Client: What is the target, and where does the binder sit on it?

Target sequence: MKIKYEGKGHENVRSTHKMTLEFTKDGHLTPRGDCIVAVSFPIGCAQLPPEFKKLLSNDNAALRIRISCGGETDEIHAQGSKELKLTHPTDIVIRKSTFIDDRTLAINANKAASDLKKALVENLKKNIPVEVEFEVRHSAMEEERHLPLDFLENP

Starting minibinder: MTAREIYRAARQFYFYYLGEEDGEIFARAFRRAARRLNIKALHRVAAAFTEEMRRRGLSYDKRELGSIMGLADVIVRANIARAARGLPPLPD

Folding the sequences together gives this model.
């Protein structure tokens, strides 16, 4: 399942936090918010579509996050969990750790704010649109039952 | 950041929000969980803190808590992996 949202960059984006990456509905950002990479985001965790929340709230859920700004793109891979709460009204946090609170979208991420491509980070410091795409997949591609064609064709 | 630095940051965080008496209880629980490499206990200390703040009707810096917990979680997981390989823990 794939969903897409548009936030904004901000002059105070630092993107230097080593463990997390955050999107927020808040339009205000100081340099102290070093995990925040997009502001004025249209949703927090609470407003995610119910079907997306169900798919993501699974220990077999793989999440891909694609961030695009000013023609630059970077991609994060992380995991869902059956323990996700997805209830925070303004914030969305991707974590390298396994810590879960009400802001946590995904855990075991391969990238945090400090790992984003530098050209993308430079564009995130501008007051321009930031596109964020979330795609959840399962290992719930259950084993397809394949007919034994060799047997059926050559009885 | 080292384990000692994280313990100090956690202690300061808990003292700020809970005061010395209750903050010390949480700081000791945090350090004990981390030293025992018990990820679940570590996360339970944070959950107990968030419930206590809800009970008091008080807000707290969720980003600061998340930063402390993220660093502690990664260090503890690294030390679990090192112990499984017969390696000493990461330096303090």
């Amino acid at each position: 399942m794939k969903i897409k949202y548009e936030g904004k960059g901000h002059e105070n984006v630092r993107s230097t936090h080593k463990m997390t990456l955050e999107f927020t509905k808040d339009g205000h950002l100081t340099p102290r918010g070093d995990c925040i990479v997009a502001v004025s985001f249209p949703i927090g965790c609470a407003q995610l579509p119910p079907e997306f929340k169900k798919l993501l709230s699974n220990d077999n859920a793989a999440l891909r996050i694609r961030i695009s700004c000013g023609g630059e793109t970077d991609e994060i891979h992380a995991q869902g969990s059956k323990e996700l709460k997805l209830t925070h009204p303004t914030d969305i946090v991707i974590r390298k750790s396994t810590f879960i609170d009400d802001r946590t979208l995904a855990i075991n991420a391969n990238k945090a704010a400090s790992d984003l491509k530098k050209a993308l980070v430079e564009n995130l410091k501008k007051n321009i649109p930031v596109e964020v795409e979330f795609e959840v997949r399962h290992s719930a591609m259950e084993e397809e039952r394949h007919l034994p064609l060799d047997f059926l064709e050559n009885p | 950041m080292t384990a000692r630095e994280i313990y100090r940051a956690a202690r300061q965080f808990y003292f700020y929000y809970l005061g010395e008496e209750d903050g010390e209880i949480f700081a000791r629980a945090f350090r004990r969980a981390a030293r025992r490499l018990n990820i679940k206990a570590l996360h339970r200390v944070a959950a107990a803190f968030t419930e206590e703040m809800r009970r008091r009707g008080l807000s707290y810096d969720k980003r600061e808590l998340g930063s402390i917990m993220g660093l502690a979680d990664v260090i503890v997981r690294a030390n679990i992996a090192r112990a499984a390989r017969g390696l000493p823990p990461l330096p303090d």

Consultant: It is an archaeal protein containing a DUF371 domain. The site consists of loops and neighbouring strands, and the 92-residue binder meets it mainly through helix 4. Target Met19 and Phe99 offer nonpolar surfaces, His17, Thr98 and Asn108 offer hydrogen bonds, and Glu22, Asp91, Asp102 and Arg103 supply charges. All the structures and outcomes here come from computation, with no experimental measurement.

Client: How would you characterise the binding outcome of Met69Gly with Leu71Phe, both in helix 4?

Consultant: Greatly impaired binding is predicted. In the starting design, our baseline, binder Met69 rests against target Phe99, and binder Leu71 against target Met19. Glycine removes a side chain and can loosen a helix, while phenylalanine adds bulk. Either could be responsible, and the design has no reliable bound model to inspect.

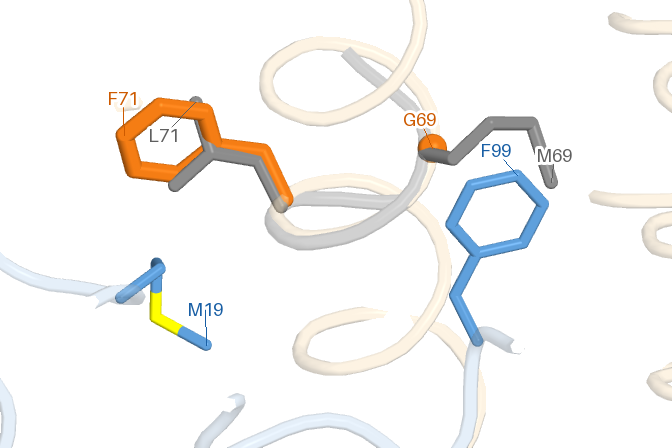
Met69Gly and Leu71Phe are overlaid on the baseline pose near target Met19 and Phe99, with old side chains gray, new ones orange and target residues blue. Only one of the repeated predictions is pictured each time, with dashes for its possible hydrogen bonds; the discussion ignores those that don't recur across predictions.

Client: Your verdict on Arg77Thr, further along that helix: tighter, looser or the same?

Consultant: Much looser, by prediction. Binder Arg77 lies against target Thr98 and hydrogen-bonds to target Asn108. The new design cannot be placed with confidence, but threonine is probably too short to keep those contacts.

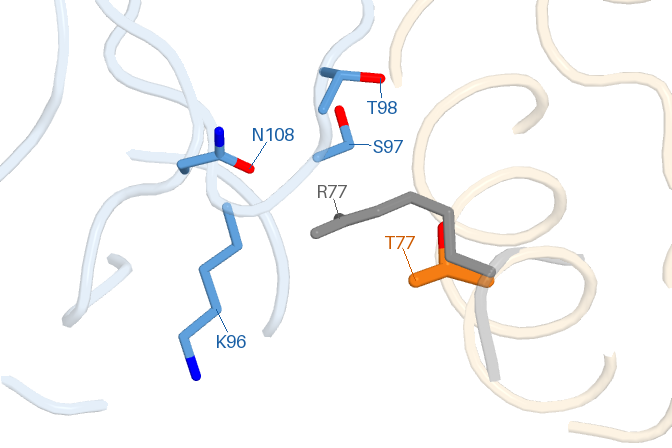
Arg77Thr is overlaid on the baseline pose beside target Thr98 and Asn108.

Client: Is Asn79Glu, also in helix 4, worth synthesizing for tighter binding?

Consultant: No, it is predicted to bind far worse. Binder Asn79 has no consistent target contact, yet making it acidic leaves no convincing complex. The contacts do not explain this.

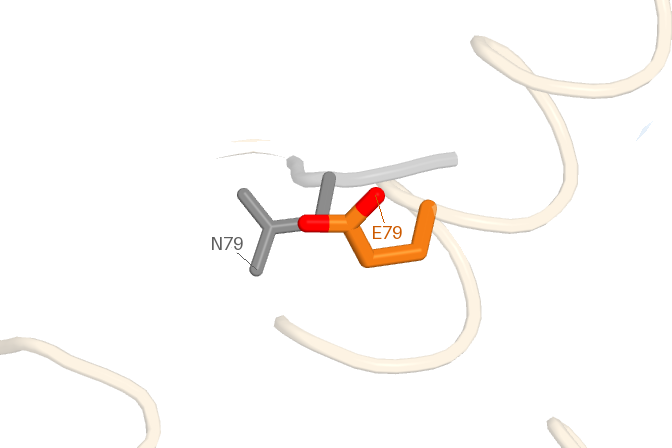
Asn79Glu is shown with no target residue near enough to draw.

Client: Will Asp61Trp, in a loop, together with Met69Ile let the binder engage more strongly?

Consultant: No, far less strongly in the prediction, with no dependable binding arrangement. Binder Asp61 only grazes target Arg32, and tryptophan puts a large ring there. Branched isoleucine may fit target Phe99 less well than flexible methionine does, but the two effects cannot be separated.

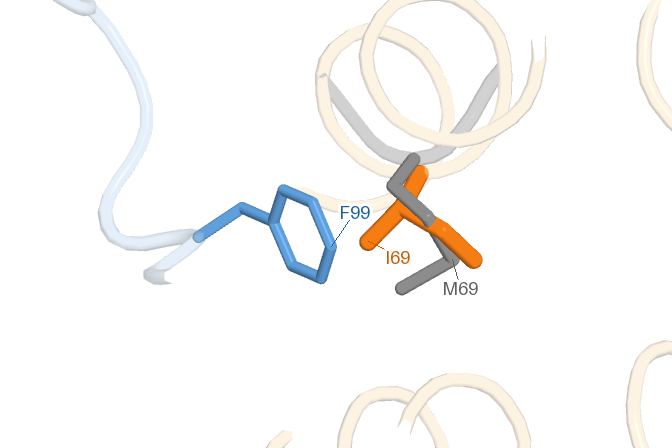
Met69Ile is overlaid on the baseline pose next to target Phe99.

Client: Would Lys62Gln, in helix 4, make a stronger or weaker candidate?

Consultant: Much stronger, the prediction suggests, and it becomes the baseline. Binder Lys62 forms a salt bridge with target Asp102 and meets target Arg103 through packing and a backbone hydrogen bond. Glutamine hydrogen-bonds to Asp102 and still lies against Arg103. A neutral amide plausibly satisfies the acid without holding a positive charge beside the arginine.

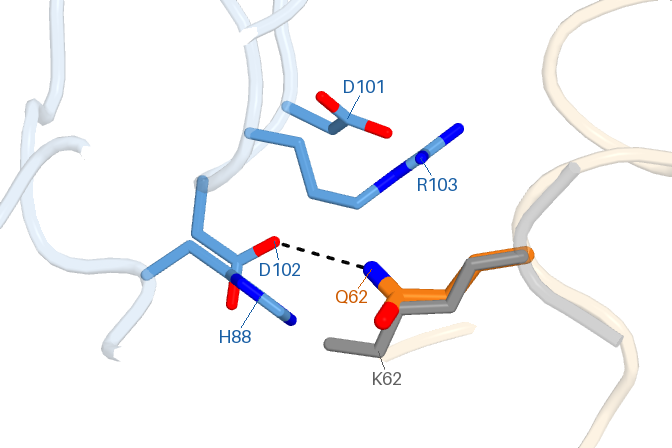
Lys62Gln is shown with target His88, Asp101, Asp102 and Arg103.

Client: How would you describe the impact of Arg63Val, next door?

Consultant: Strongly negative, as modelled. Binder Arg63 forms salt bridges with target Glu22 and Asp91, despite the like charge of target Arg103 nearby. No trustworthy pose emerges with valine, whose short, uncharged side chain probably suits this acidic patch poorly.

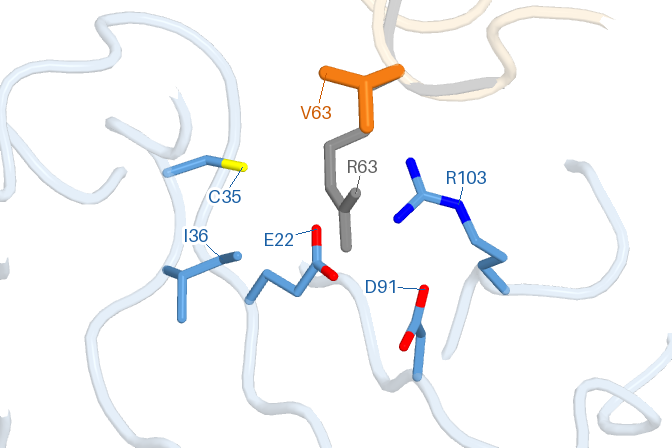
Arg63Val is overlaid on the baseline pose near target Glu22, Asp91 and Arg103.

Client: What is the binding outcome of Tyr7Phe, in helix 1?

Consultant: Predicted binding is impaired. The substitution removes just a hydroxyl, and neither residue touches the target consistently. An effect within the binder is possible, but the interface offers no explanation.

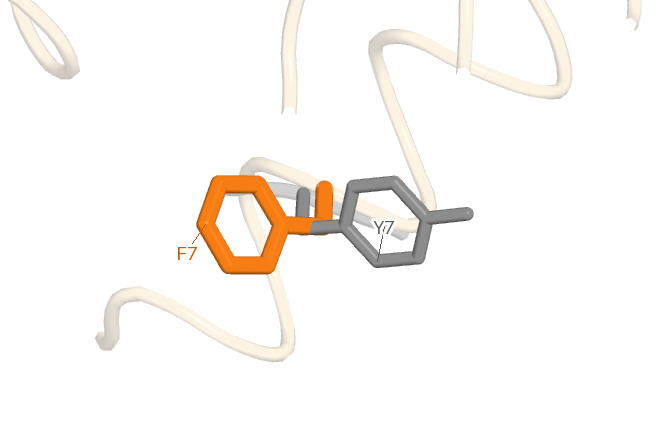
Tyr7Phe appears with no target residue close enough to show.

Client: Tighter, looser or the same for Gln62Trp with Asp73Gln, both in helix 4?

Consultant: Far looser, computationally, and its placement is uncertain. Tryptophan replaces the compact amide that bonds to target Asp102. Binder Asp73 nestles against target Ser97 and Thr98, hydrogen-bonding to both the backbone and side chain of Thr98, an arrangement that longer, neutral glutamine may not reproduce. Either substitution could account for the loss.

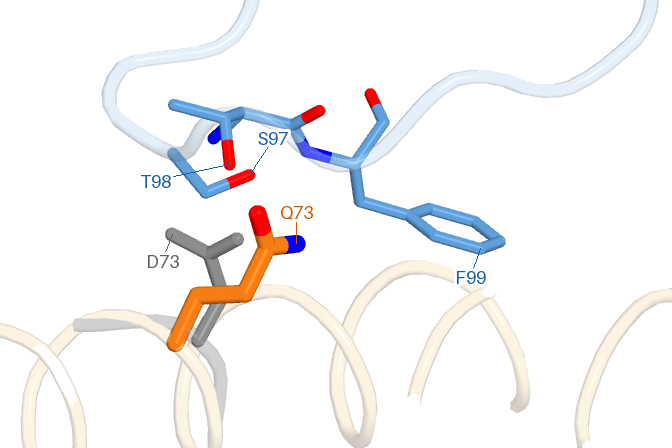
Asp73Gln is overlaid on the baseline pose beside target Ser97, Thr98 and Phe99.

Client: Is a design with Arg54Lys in helix 3 and Ser67Asn in helix 4 worth making?

Consultant: Yes, likely so: predicted binding improves, and both substitutions join the baseline. Binder position 54 stays positive and has no lasting target contact either way. At binder position 67, serine and asparagine each hydrogen-bond to target His17. The longer amide might reach it more comfortably, but neither substitution is tested alone.

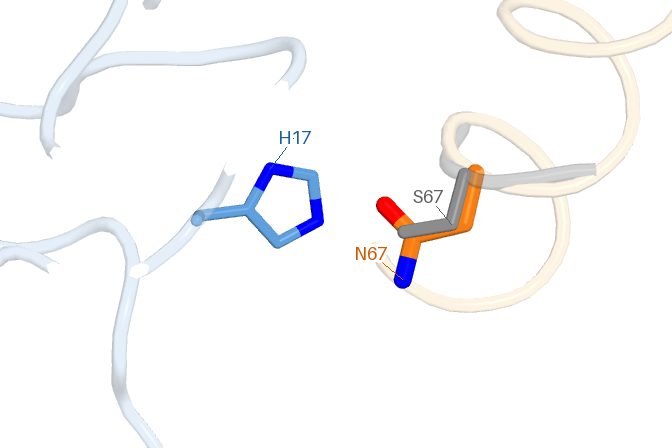
Ser67Asn is shown beside target His17.

Client: Will Gly70Asp, in helix 4, let the binder engage more strongly?

Consultant: Yes, more strongly by prediction, so it is carried forward. Binder Gly70 merely brushes target Met19 and Ser97. Aspartate fits against both, hydrogen-bonds to Ser97 and forms a salt bridge with target Arg95. It appears to fill spare room with a complementary charge.

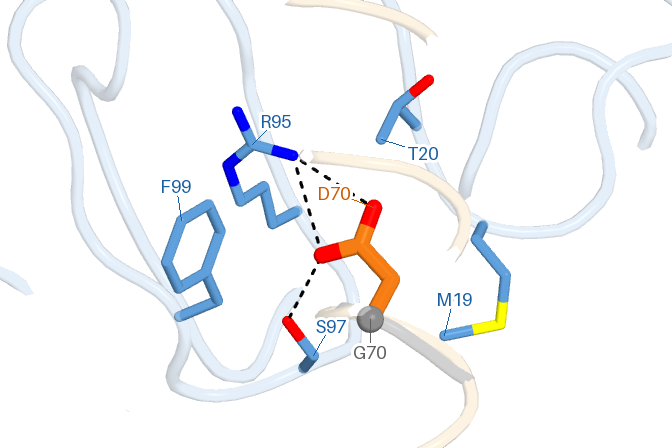
Gly70Asp is shown among target Met19, Arg95, Ser97 and Phe99.

Client: Would Asp70Val be a stronger or weaker candidate?

Consultant: Much weaker, it seems from the prediction, with no well-defined complex. Valine can supply neither the salt bridge to target Arg95 nor the side-chain hydrogen bond to target Ser97, and its branching may crowd a spot where glycine fits.

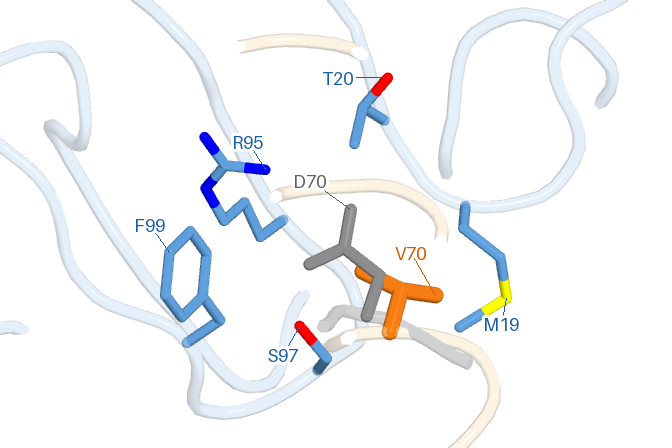
Asp70Val is shown with target Met19, Arg95 and Ser97.

Client: And the impact of Asp70Gln?

Consultant: Strongly negative for predicted binding. Glutamine hydrogen-bonds to target Arg95 and lies against target Arg95, Ser97 and Phe99. However, the salt bridge, the Ser97 hydrogen bond and the Met19 contact are gone. Polarity alone seems a poor replacement for aspartate's charge and shorter reach.

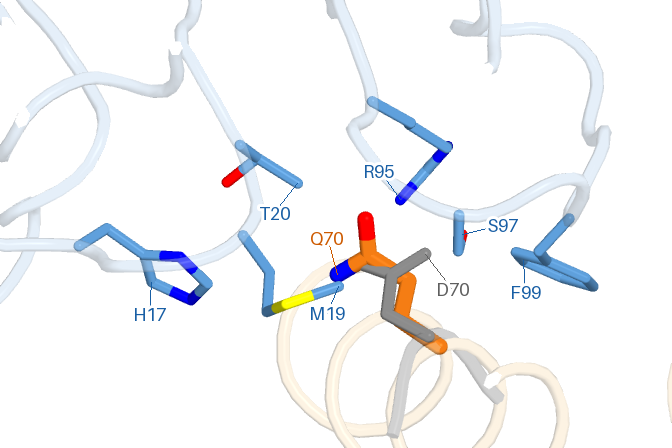
Asp70Gln is shown among target Met19, Arg95, Ser97 and Phe99.

Client: How would you characterise Asp70Ala combined with Arg77Gln?

Consultant: Binding is expected to be severely impaired, and no clear pose emerges. Alanine lacks the carboxylate that engages target Arg95 and Ser97, while glutamine may fall short of arginine's reach to target Thr98 and Asn108. Each substitution's share is unknown.

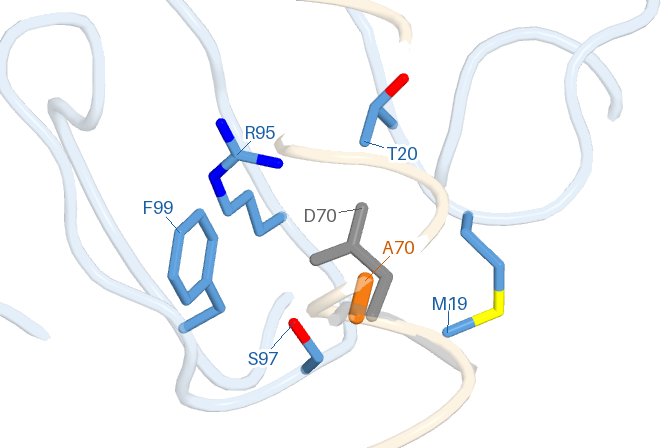
Asp70Ala is shown near target Met19, Arg95 and Ser97.

Client: What is your verdict on Arg63Asp with Gly66Trp, both in helix 4?

Consultant: Far looser, as computed, without a reliable bound structure. Aspartate would face the like charges of target Glu22 and Asp91. Binder Gly66 lightly touches target Arg95 and Phe99, where tryptophan may not fit. Repulsion, crowding or both could be at work.

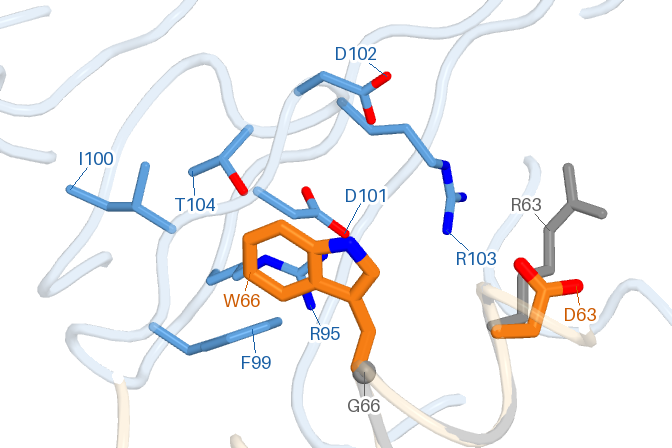
Arg63Asp and Gly66Trp are overlaid on the baseline pose near target Arg95, Phe99, Asp102 and Arg103.

Client: Is Arg63Lys worth synthesizing for tighter binding?

Consultant: Probably not; predicted binding looks about unchanged, so the baseline keeps arginine. Lysine loses the salt bridges to target Glu22 and Asp91 and only skims target Arg103, while binder Gln62 gains a hydrogen bond to target Asp101. That bond and less repulsion may compensate. Given the valine result, a long, positive side chain seems to matter more than those particular bridges.

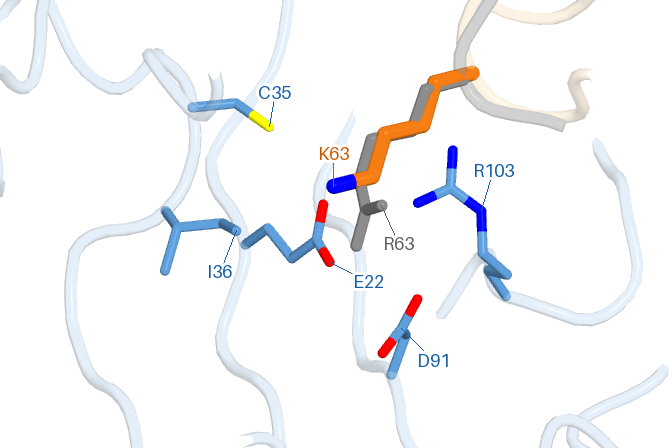
Arg63Lys is shown with target Glu22, Asp91 and Arg103.

Client: Which design comes out best overall?

Consultant: The one carrying Arg54Lys, Lys62Gln, Ser67Asn and Gly70Asp. It is predicted to bind far better than the start, with a confidently modelled interface.

Final sequence: MTAREIYRAARQFYFYYLGEEDGEIFARAFRRAARRLNIKALHRVAAAFTEEMKRRGLSYDQRELGNIMDLADVIVRANIARAARGLPPLPD

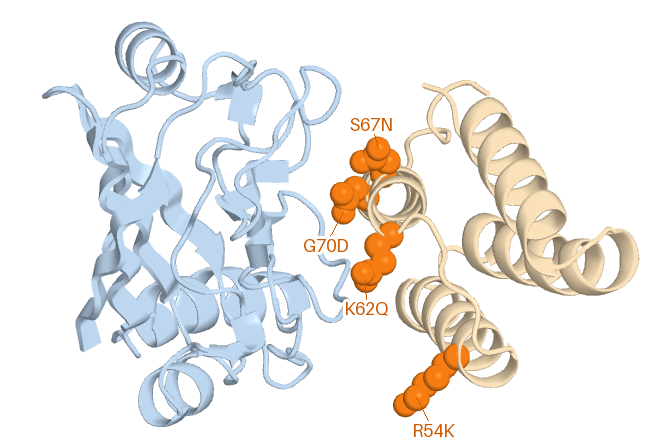
The final complex shows the target in pale blue and the binder in pale orange, with side chains that differ from the start as orange spheres.

Client: So what does this target want from a binder?

Consultant: The predictions favor a helix 4 matched to the target's mixed charges. That means neutral glutamine at 62 beside target Asp102 and Arg103, arginine or lysine at 63 near the acidic patch, and short, negative aspartate at 70 for target Arg95 and Ser97. Asparagine at 67, bonding to target His17, is supported only together with binder Lys54.

They also favor keeping binder Asp73 and the long Arg77 against target Thr98. Packing comes from binder His43, Ala46 and Met69 around target Phe99, and binder Leu71 and Val74 on target Met19, though none of these five is tested alone.

Avoid valine at 63, valine or glutamine at 70, and threonine at 77. Tryptophan at 61, 62 or 66 and aspartate at 63 are suspect, on evidence from paired substitutions only. Finally, keep binder Tyr7 and Asn79, whose replacements lower predicted binding even though neither holds a steady contact with the target.